The starting design was a nanobody modelled against an S1 motif domain-containing protein from Actinomycetes, and it sat on that target mainly through its CDR3 loop. All structures and outcomes described here are computed predictions, not assay measurements.

Target sequence: MSDLTPRRVRGTVTRHEPYGFYVDFGEKAEGVVVVTMVAQDSSESNPPFPAVGAVIDAVLLGYTEIGGEPRLSVRPQDFESLDE

Starting nanobody: QVQLVESGGGLVQAGGSLRLSCAASGRTFSIKSMGWFRQAPGKEREIVGAINWDGGSTYYADSVRGRVTISRDYAQNTVYLQMNSLKPEDTAVYYCAADPGDLSEAGLHARFFFYWGQGTQVTVSS

Computed backbone of the complex, before any changes:
Amino acid sequence: MSDLTPRRVRGTVTRHEPYGFYVDFGEKAEGVVVVTMVAQDSSESNPPFPAVGAVIDAVLLGYTEIGGEPRLSVRPQDFESLDE
Amino acid sequence: QVQLVESGGGLVQAGGSLRLSCAASGRTFSIKSMGWFRQAPGKEREIVGAINWDGGSTYYADSVRGRVTISRDYAQNTVYLQMNSLKPEDTAVYYCAADPGDLSEAGLHARFFFYWGQGTQVTVSS
């Protein structure tokens, strides 16, 4: 049913929030990339979010239990896990 | 995937103590943070505290600060919540949660934790 996760998706960033950003990737609900699922670099404080309107690739991790919200990641290790 | 099992709940008198445990199993190598949430009847599930698995950083909600301690047993994939000086308002179902992302204050909301246990009841009587 939702067993096509994890998988690569492509979408457009629709808005930023303090906790992360949202992506329209063609499903009914937008997915969320929580700040902890953005690629970490060497401690330059908060990682920058892609600009609103940007087209990006992400990994759909699945859907959260509490809200059913699609949960996305842009961490390199999550993309690498798809090839395993 | 990841299963979380809480234990240690029960009935305790005000001023007393309880220790909750949360054991994780399955693909636990992917977990980066674990936390405790609680939900009283008619209220939303709220954070109690959380721990960053690799770095040991901790967070505690103001309502419990100074009364709770989170610790981990890395070898057993287990997180503990020691609760002291319990009050009737601490009565709730306590849930263990885990997430593949590191701990961040901006992400400390129940909606953002990916894995959940079934909960354990804590009742504090006056």

Residues are numbered sequentially along each chain, not by an antibody scheme. In CDR3, D99 formed a salt bridge with target R71, while P100 lay against target M37 and hydrogen-bonded through its backbone to R75. A106 rested on target Y19. R111 made a hydrogen bond to target Y22 and a salt bridge with E69. F112 covered target Y19 and V34, with a backbone hydrogen bond to R71. F114 leaned on target L61, G62 and R71, and framework W116 on target E65 and I66. Each variant was built on the best design so far, called the baseline, and compared with it.

The first variant, F114M, replaced the CDR3 ring lying on target L61, G62 and R71. It was predicted to be beneficial and became the baseline. Methionine kept that packing and added a backbone-to-backbone hydrogen bond with target E65, and the backbone of binder W116 also bonded to E65. A slimmer, flexible hydrophobic side chain probably let this stretch of main chain settle closer to the target.

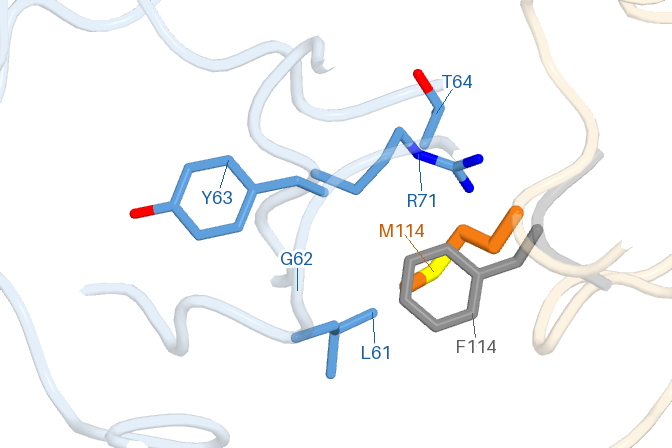
F114M beside target L61, G62, Y63, T64 and R71, with the old side chain in gray, the new one in orange and target residues in blue. Only one of the repeated predictions is pictured each time, with dashes for its possible hydrogen bonds; a bond that most other predictions lack is treated as absent in the text.

E105R reversed the charge of a CDR3 residue that had no persistent contact with the target. The prediction was neutral, so the baseline stayed. Arginine found no partner either, which suggests that charge here mattered little.

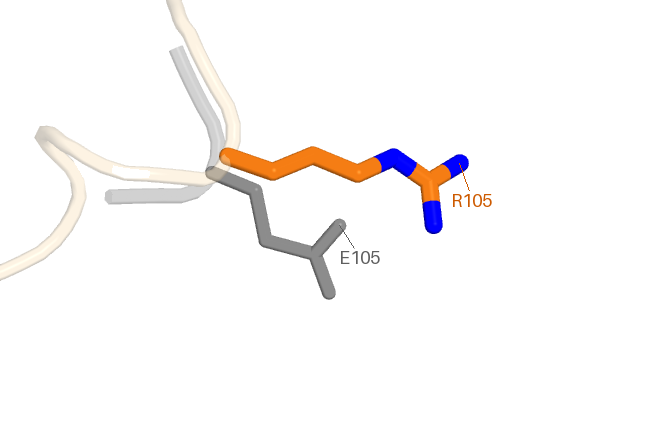
E105R, with no target residue near enough to draw.

P100G/G101S/F113L changed three CDR3 positions. P100 had engaged target M37 and R75, G101 had grazed T36, M37 and R75, and F113 had brushed T64 and R71. This variant was predicted to be strongly deleterious and was dropped. No reliable binding arrangement emerged. Trading rigid proline for flexible glycine may have loosened the loop, but the three effects could not be separated.

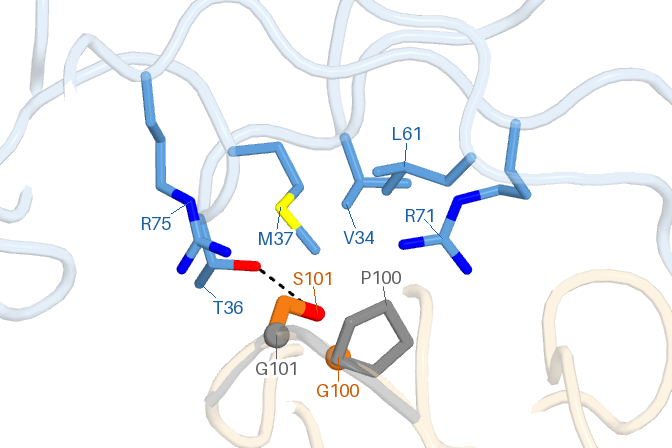
P100G and G101S near target V34, T36, M37, L61, R71 and R75.

P100D/A110T/F113Y again removed the proline next to target M37 and R75, along with an alanine skimming I66 and the ring skimming T64 and R71. It was predicted to be severely deleterious and was not kept. The nanobody shifted on the target. D100 and T110 held no lasting contacts, and Y113 remained marginal. Binder F112 left target Y19, where H109 and R111 now packed, and R111 also lay against E69. A carboxylate is probably a poor substitute for proline beside a methionine, though the other mutations may have contributed.

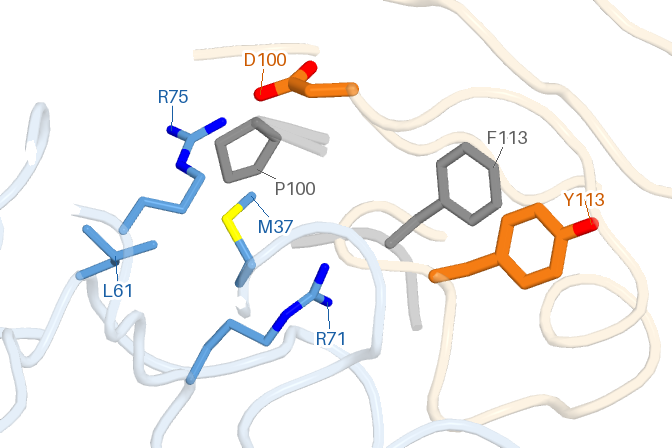
P100D and F113Y near target M37, L61, R71 and R75.

A110L enlarged the CDR3 alanine that only just reached target I66. The mutation was predicted to be deleterious, and the baseline was retained. Leucine did pack against I66, an apparently suitable hydrophobic pairing, so the contacts did not explain the loss. The extra bulk may have strained the loop.

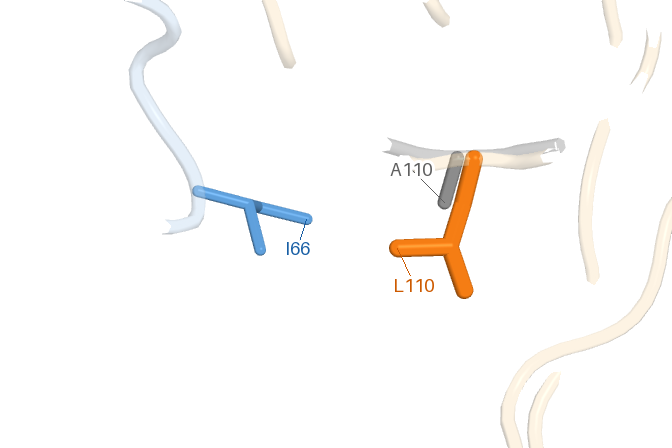
A110L beside target I66.

S104E put a longer, charged side chain in place of a CDR3 serine in glancing contact with target V35 and T36. The predicted effect was deleterious, and the variant was set aside. Glutamate lay against both residues but gained no salt bridge. Partly shielding a charge from water, with nothing to compensate it, may have cost more than the packing returned.

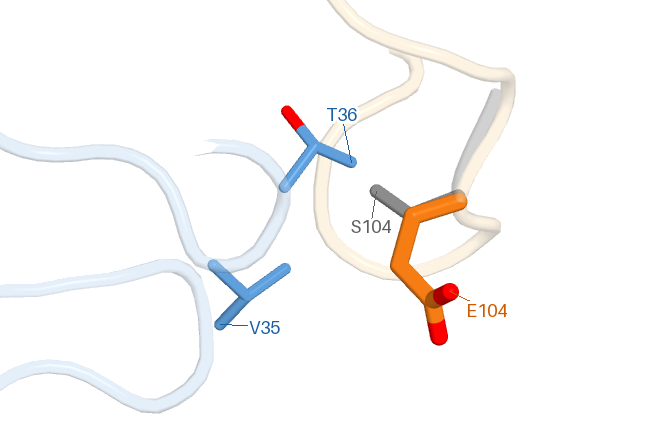
S104E beside target V35 and T36.

R27K exchanged one basic residue for another in CDR1, at a position with no regular target contact. It was predicted to be neutral and was not carried forward. Lysine also stayed out of the interface. A hydrogen bond appeared between binder R111 and target Y19, without an evident benefit.

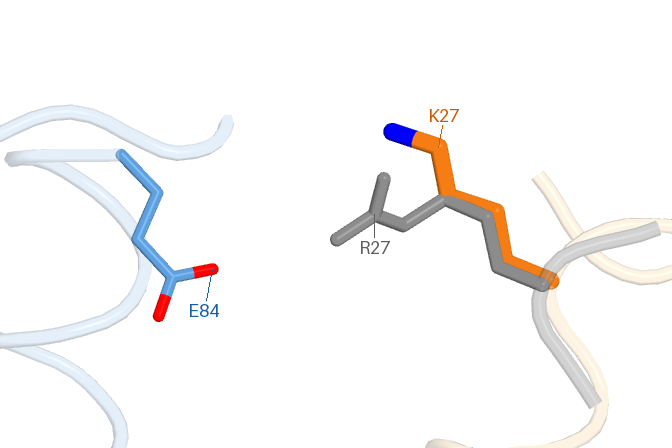
R27K with target E84.

Y115M replaced a tyrosine at the end of CDR3 that lightly touched target E65. This change was predicted to be deleterious and was discarded. Methionine made no stable contact, and binder M114 and W116 both lost their backbone hydrogen bonds to E65. The tyrosine therefore seemed to matter more than its light contact implied, perhaps by holding its neighbours' main chain in position.

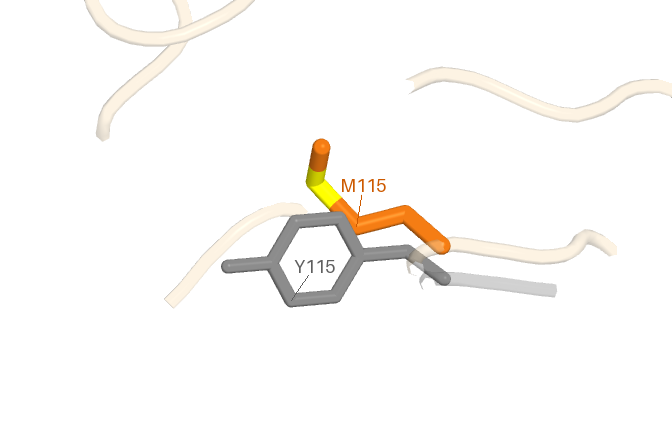
Y115M, with no target residue close enough to show.

D102P/E105A/M114F altered an aspartate grazing target T36, the unengaged glutamate, and the methionine that lay on L61, G62 and R71 and bonded to E65. The combination was predicted to be deleterious, leaving the baseline in place. P102 packed against target T36 and S42, and A105 stayed clear of the target. F114 kept the packing at its position, but the backbone bonds from 114 and 116 to E65 disappeared. This mirrored the first variant, making the return to phenylalanine the likeliest cause.

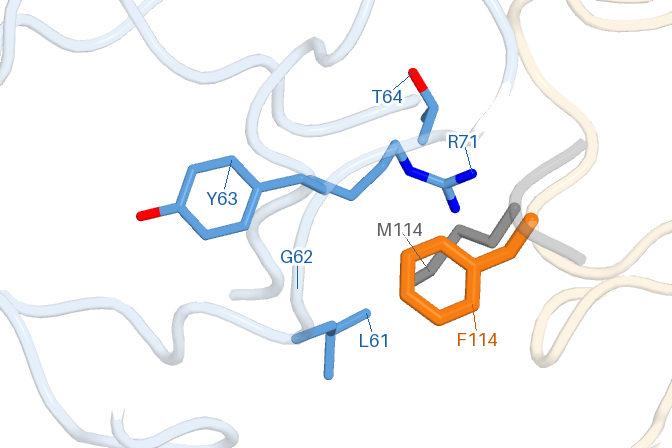
M114F beside target L61, G62, Y63, T64 and R71.

F112I replaced the CDR3 ring that covered target Y19 and V34, at a position whose backbone bonded to R71. The prediction was strongly deleterious, and the mutation was rejected. Isoleucine preserved the V34 contact and the backbone bond but no longer reached Y19, and binder A106 lost Y19 too. Binder R111 packed on and hydrogen-bonded to that tyrosine, apparently without making up the loss. A side chain branched so near the backbone was probably the wrong shape to cover Y19.

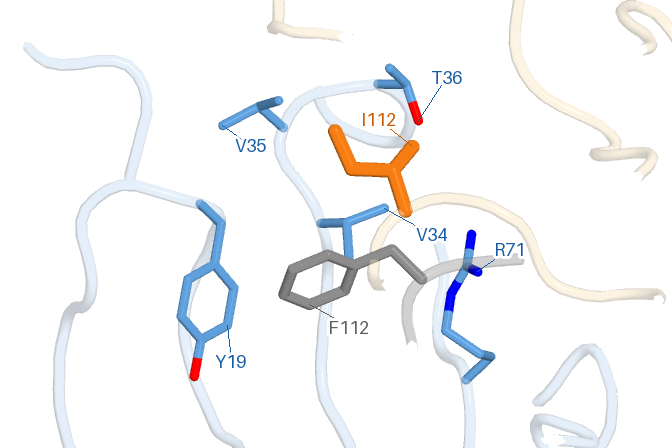
F112I among target Y19, V34, V35, T36 and R71.

G101F/D102F/S104G changed three CDR3 residues with only light contacts: G101 to target T36, M37 and R75, D102 to T36, and S104 to V35 and T36. It was predicted to be highly deleterious and was abandoned. The complex could not be modelled with confidence. Two adjacent rings may have crowded this part of the interface, or the new glycine may have destabilized the loop.

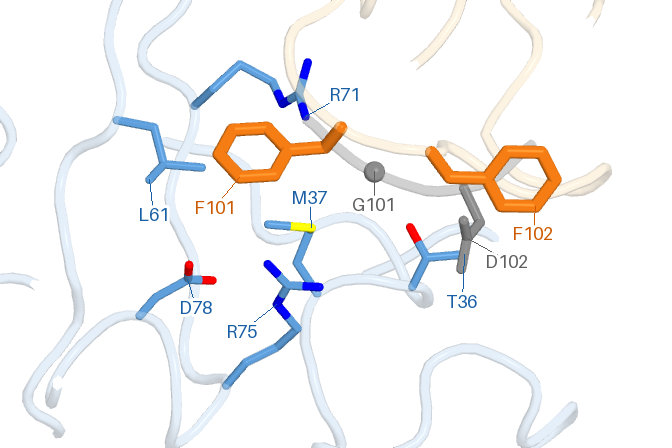
G101F and D102F near target T36, M37, L61, R71, R75 and D78.

P100A/R111K/F112Y altered the proline on target M37 and R75, the arginine bonded to Y22 and E69, and the phenylalanine on Y19 and V34. Together these were predicted to be strongly deleterious, and the baseline stood. No dependable placement of the nanobody was found. Each exchange was chemically modest, but alanine is less constrained than proline, lysine offers fewer hydrogen bonds than arginine, and tyrosine adds a polar hydroxyl. Disturbing three contact points at once may have been too much, and none could be singled out.

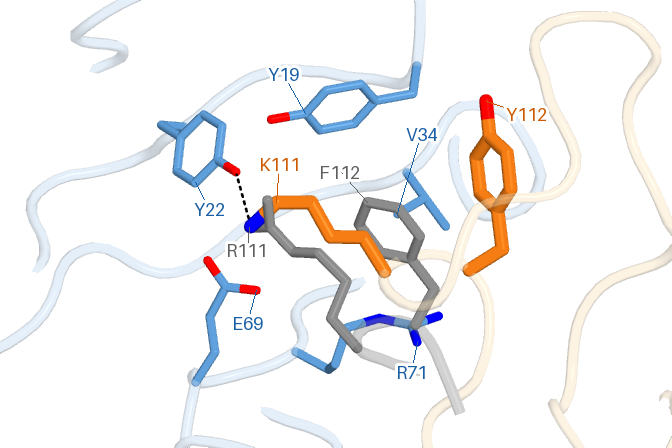
R111K and F112Y near target Y19, Y22, V34, E69 and R71.

G101S/D102E/G107A slightly enlarged three CDR3 residues. G101 had skimmed target T36, M37 and R75, D102 had skimmed T36, and G107 had no consistent contact. The variant was predicted to be beneficial and became the new baseline. S101 packed against target M37, E102 lay on T36 and hydrogen-bonded to it through the backbone, and A107 just reached Y19. Binder P100 also gained contact with target L61. Small additions probably filled spare room, and removing two glycines may have stiffened the loop, although the credit belongs to the set. G101S was evidently acceptable in this company, unlike in the earlier variant with P100G and F113L.

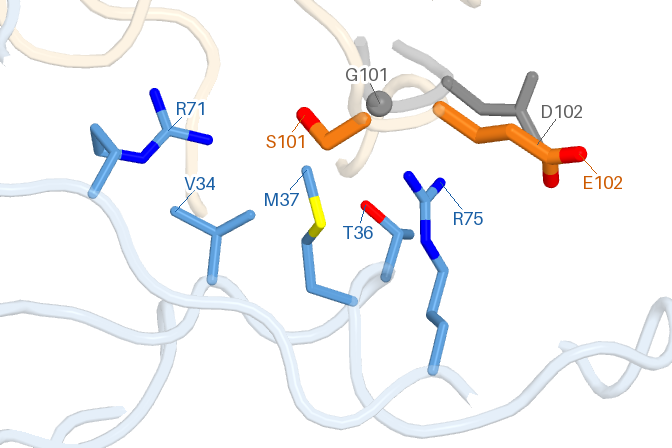
G101S and D102E beside target V34, T36, M37, R71 and R75.

E102P replaced the glutamate that now lay on target T36 and bonded to it through the backbone. The effect was predicted to be neutral, and E102 was kept. Proline maintained both interactions and reached target S42, while binder S101 gained a hydrogen bond to R71. However, binder P100 lost target M37 and R75, and F112 lost V34. Gains and losses may have cancelled, and the negative charge at 102 appeared dispensable.

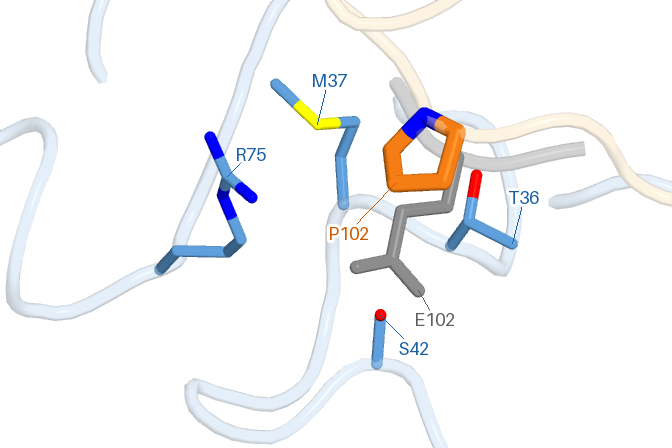
E102P near target T36, M37, S42 and R75.

E102P/E105R/F112L changed the glutamate on target T36, the contact-free E105, and the ring over Y19 and V34. This combination was predicted to be neutral and was not adopted. P102 held on to T36, R105 had no partner, and binder P100 again lost M37 and R75. L112 gave up V34 but kept Y19 and the backbone bond to R71, and binder R111 hydrogen-bonded to Y19. Although the backgrounds differed, the contrast with F112I suggests that covering Y19 mattered more than touching V34 or being aromatic.

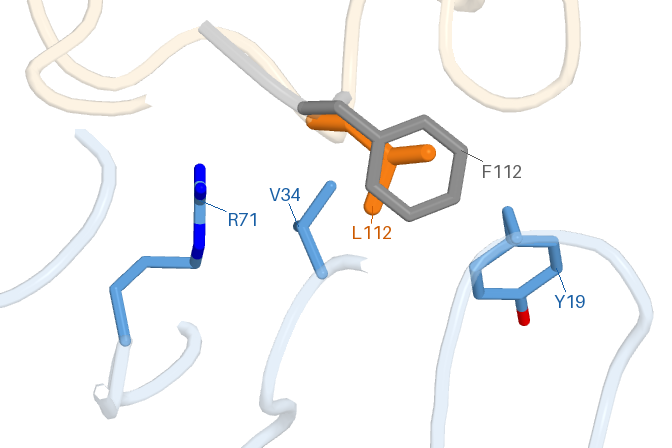
F112L beside target Y19, V34 and R71.

H109I made a CDR3 residue hydrophobic at a position without sustained target contact. It was predicted to be deleterious and was left out. Isoleucine did not engage the target either. Binder M114 gained packing against target T64, while framework R45 lost a contact it had in the baseline with I66. The effect was presumably indirect, perhaps through the shape of the loop.

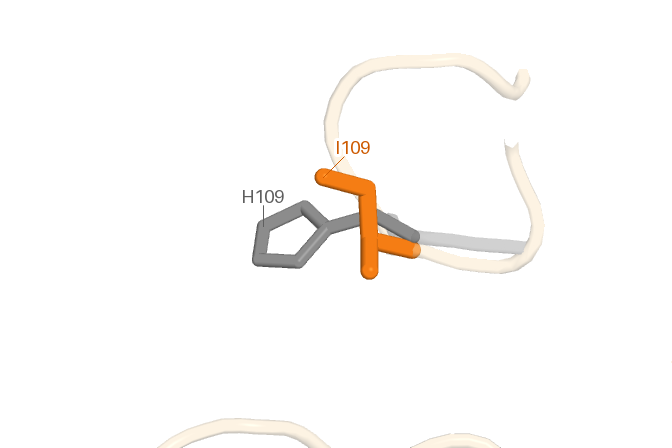
H109I, with no target residue within drawing range.

The best design overall was G101S/D102E/G107A/F114M. Its predicted binding was far better than that of the starting nanobody, and its interface was modelled with confidence.

Final nanobody: QVQLVESGGGLVQAGGSLRLSCAASGRTFSIKSMGWFRQAPGKEREIVGAINWDGGSTYYADSVRGRVTISRDYAQNTVYLQMNSLKPEDTAVYYCAADPSELSEAALHARFFMYWGQGTQVTVSS

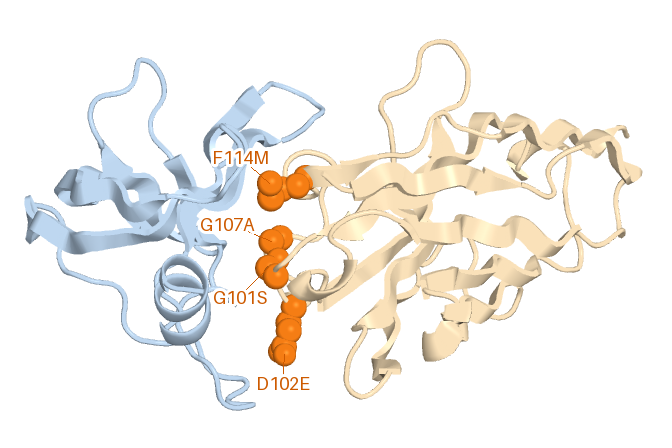
The whole final complex, with the target in pale blue, the nanobody in pale orange and side chains that differ from the start as orange spheres.

For this target, the predictions favored a CDR3 combining close hydrophobic packing with backbone hydrogen bonds. Binder position 112 needed a hydrophobic side chain able to cover target Y19: phenylalanine served, and leucine was tolerated in combination. At 114, flexible methionine against target G62 and R71 was preferred, with Y115 apparently supporting the backbone bonds from 114 and 116 to E65. Binder W116 and R45 packed on target I66. Proline at 100, small residues at 101 and 107, and glutamate or proline at 102 suited the loop running past target M37 and T36. The charged pairs of binder D99 with target R71 and binder R111 with target E69 persisted in the final design, though neither was tested alone.

The predictions argued against isoleucine at 109 or 112, leucine at 110, glutamate at 104, phenylalanine at 114 and methionine at 115. Replacing P100 or placing large rings at 101 and 102 also fared badly, though only combinations were tried. The swaps at 27 and 105, away from the interface, offered nothing, and extra contacts from a larger side chain did not by themselves improve predicted binding.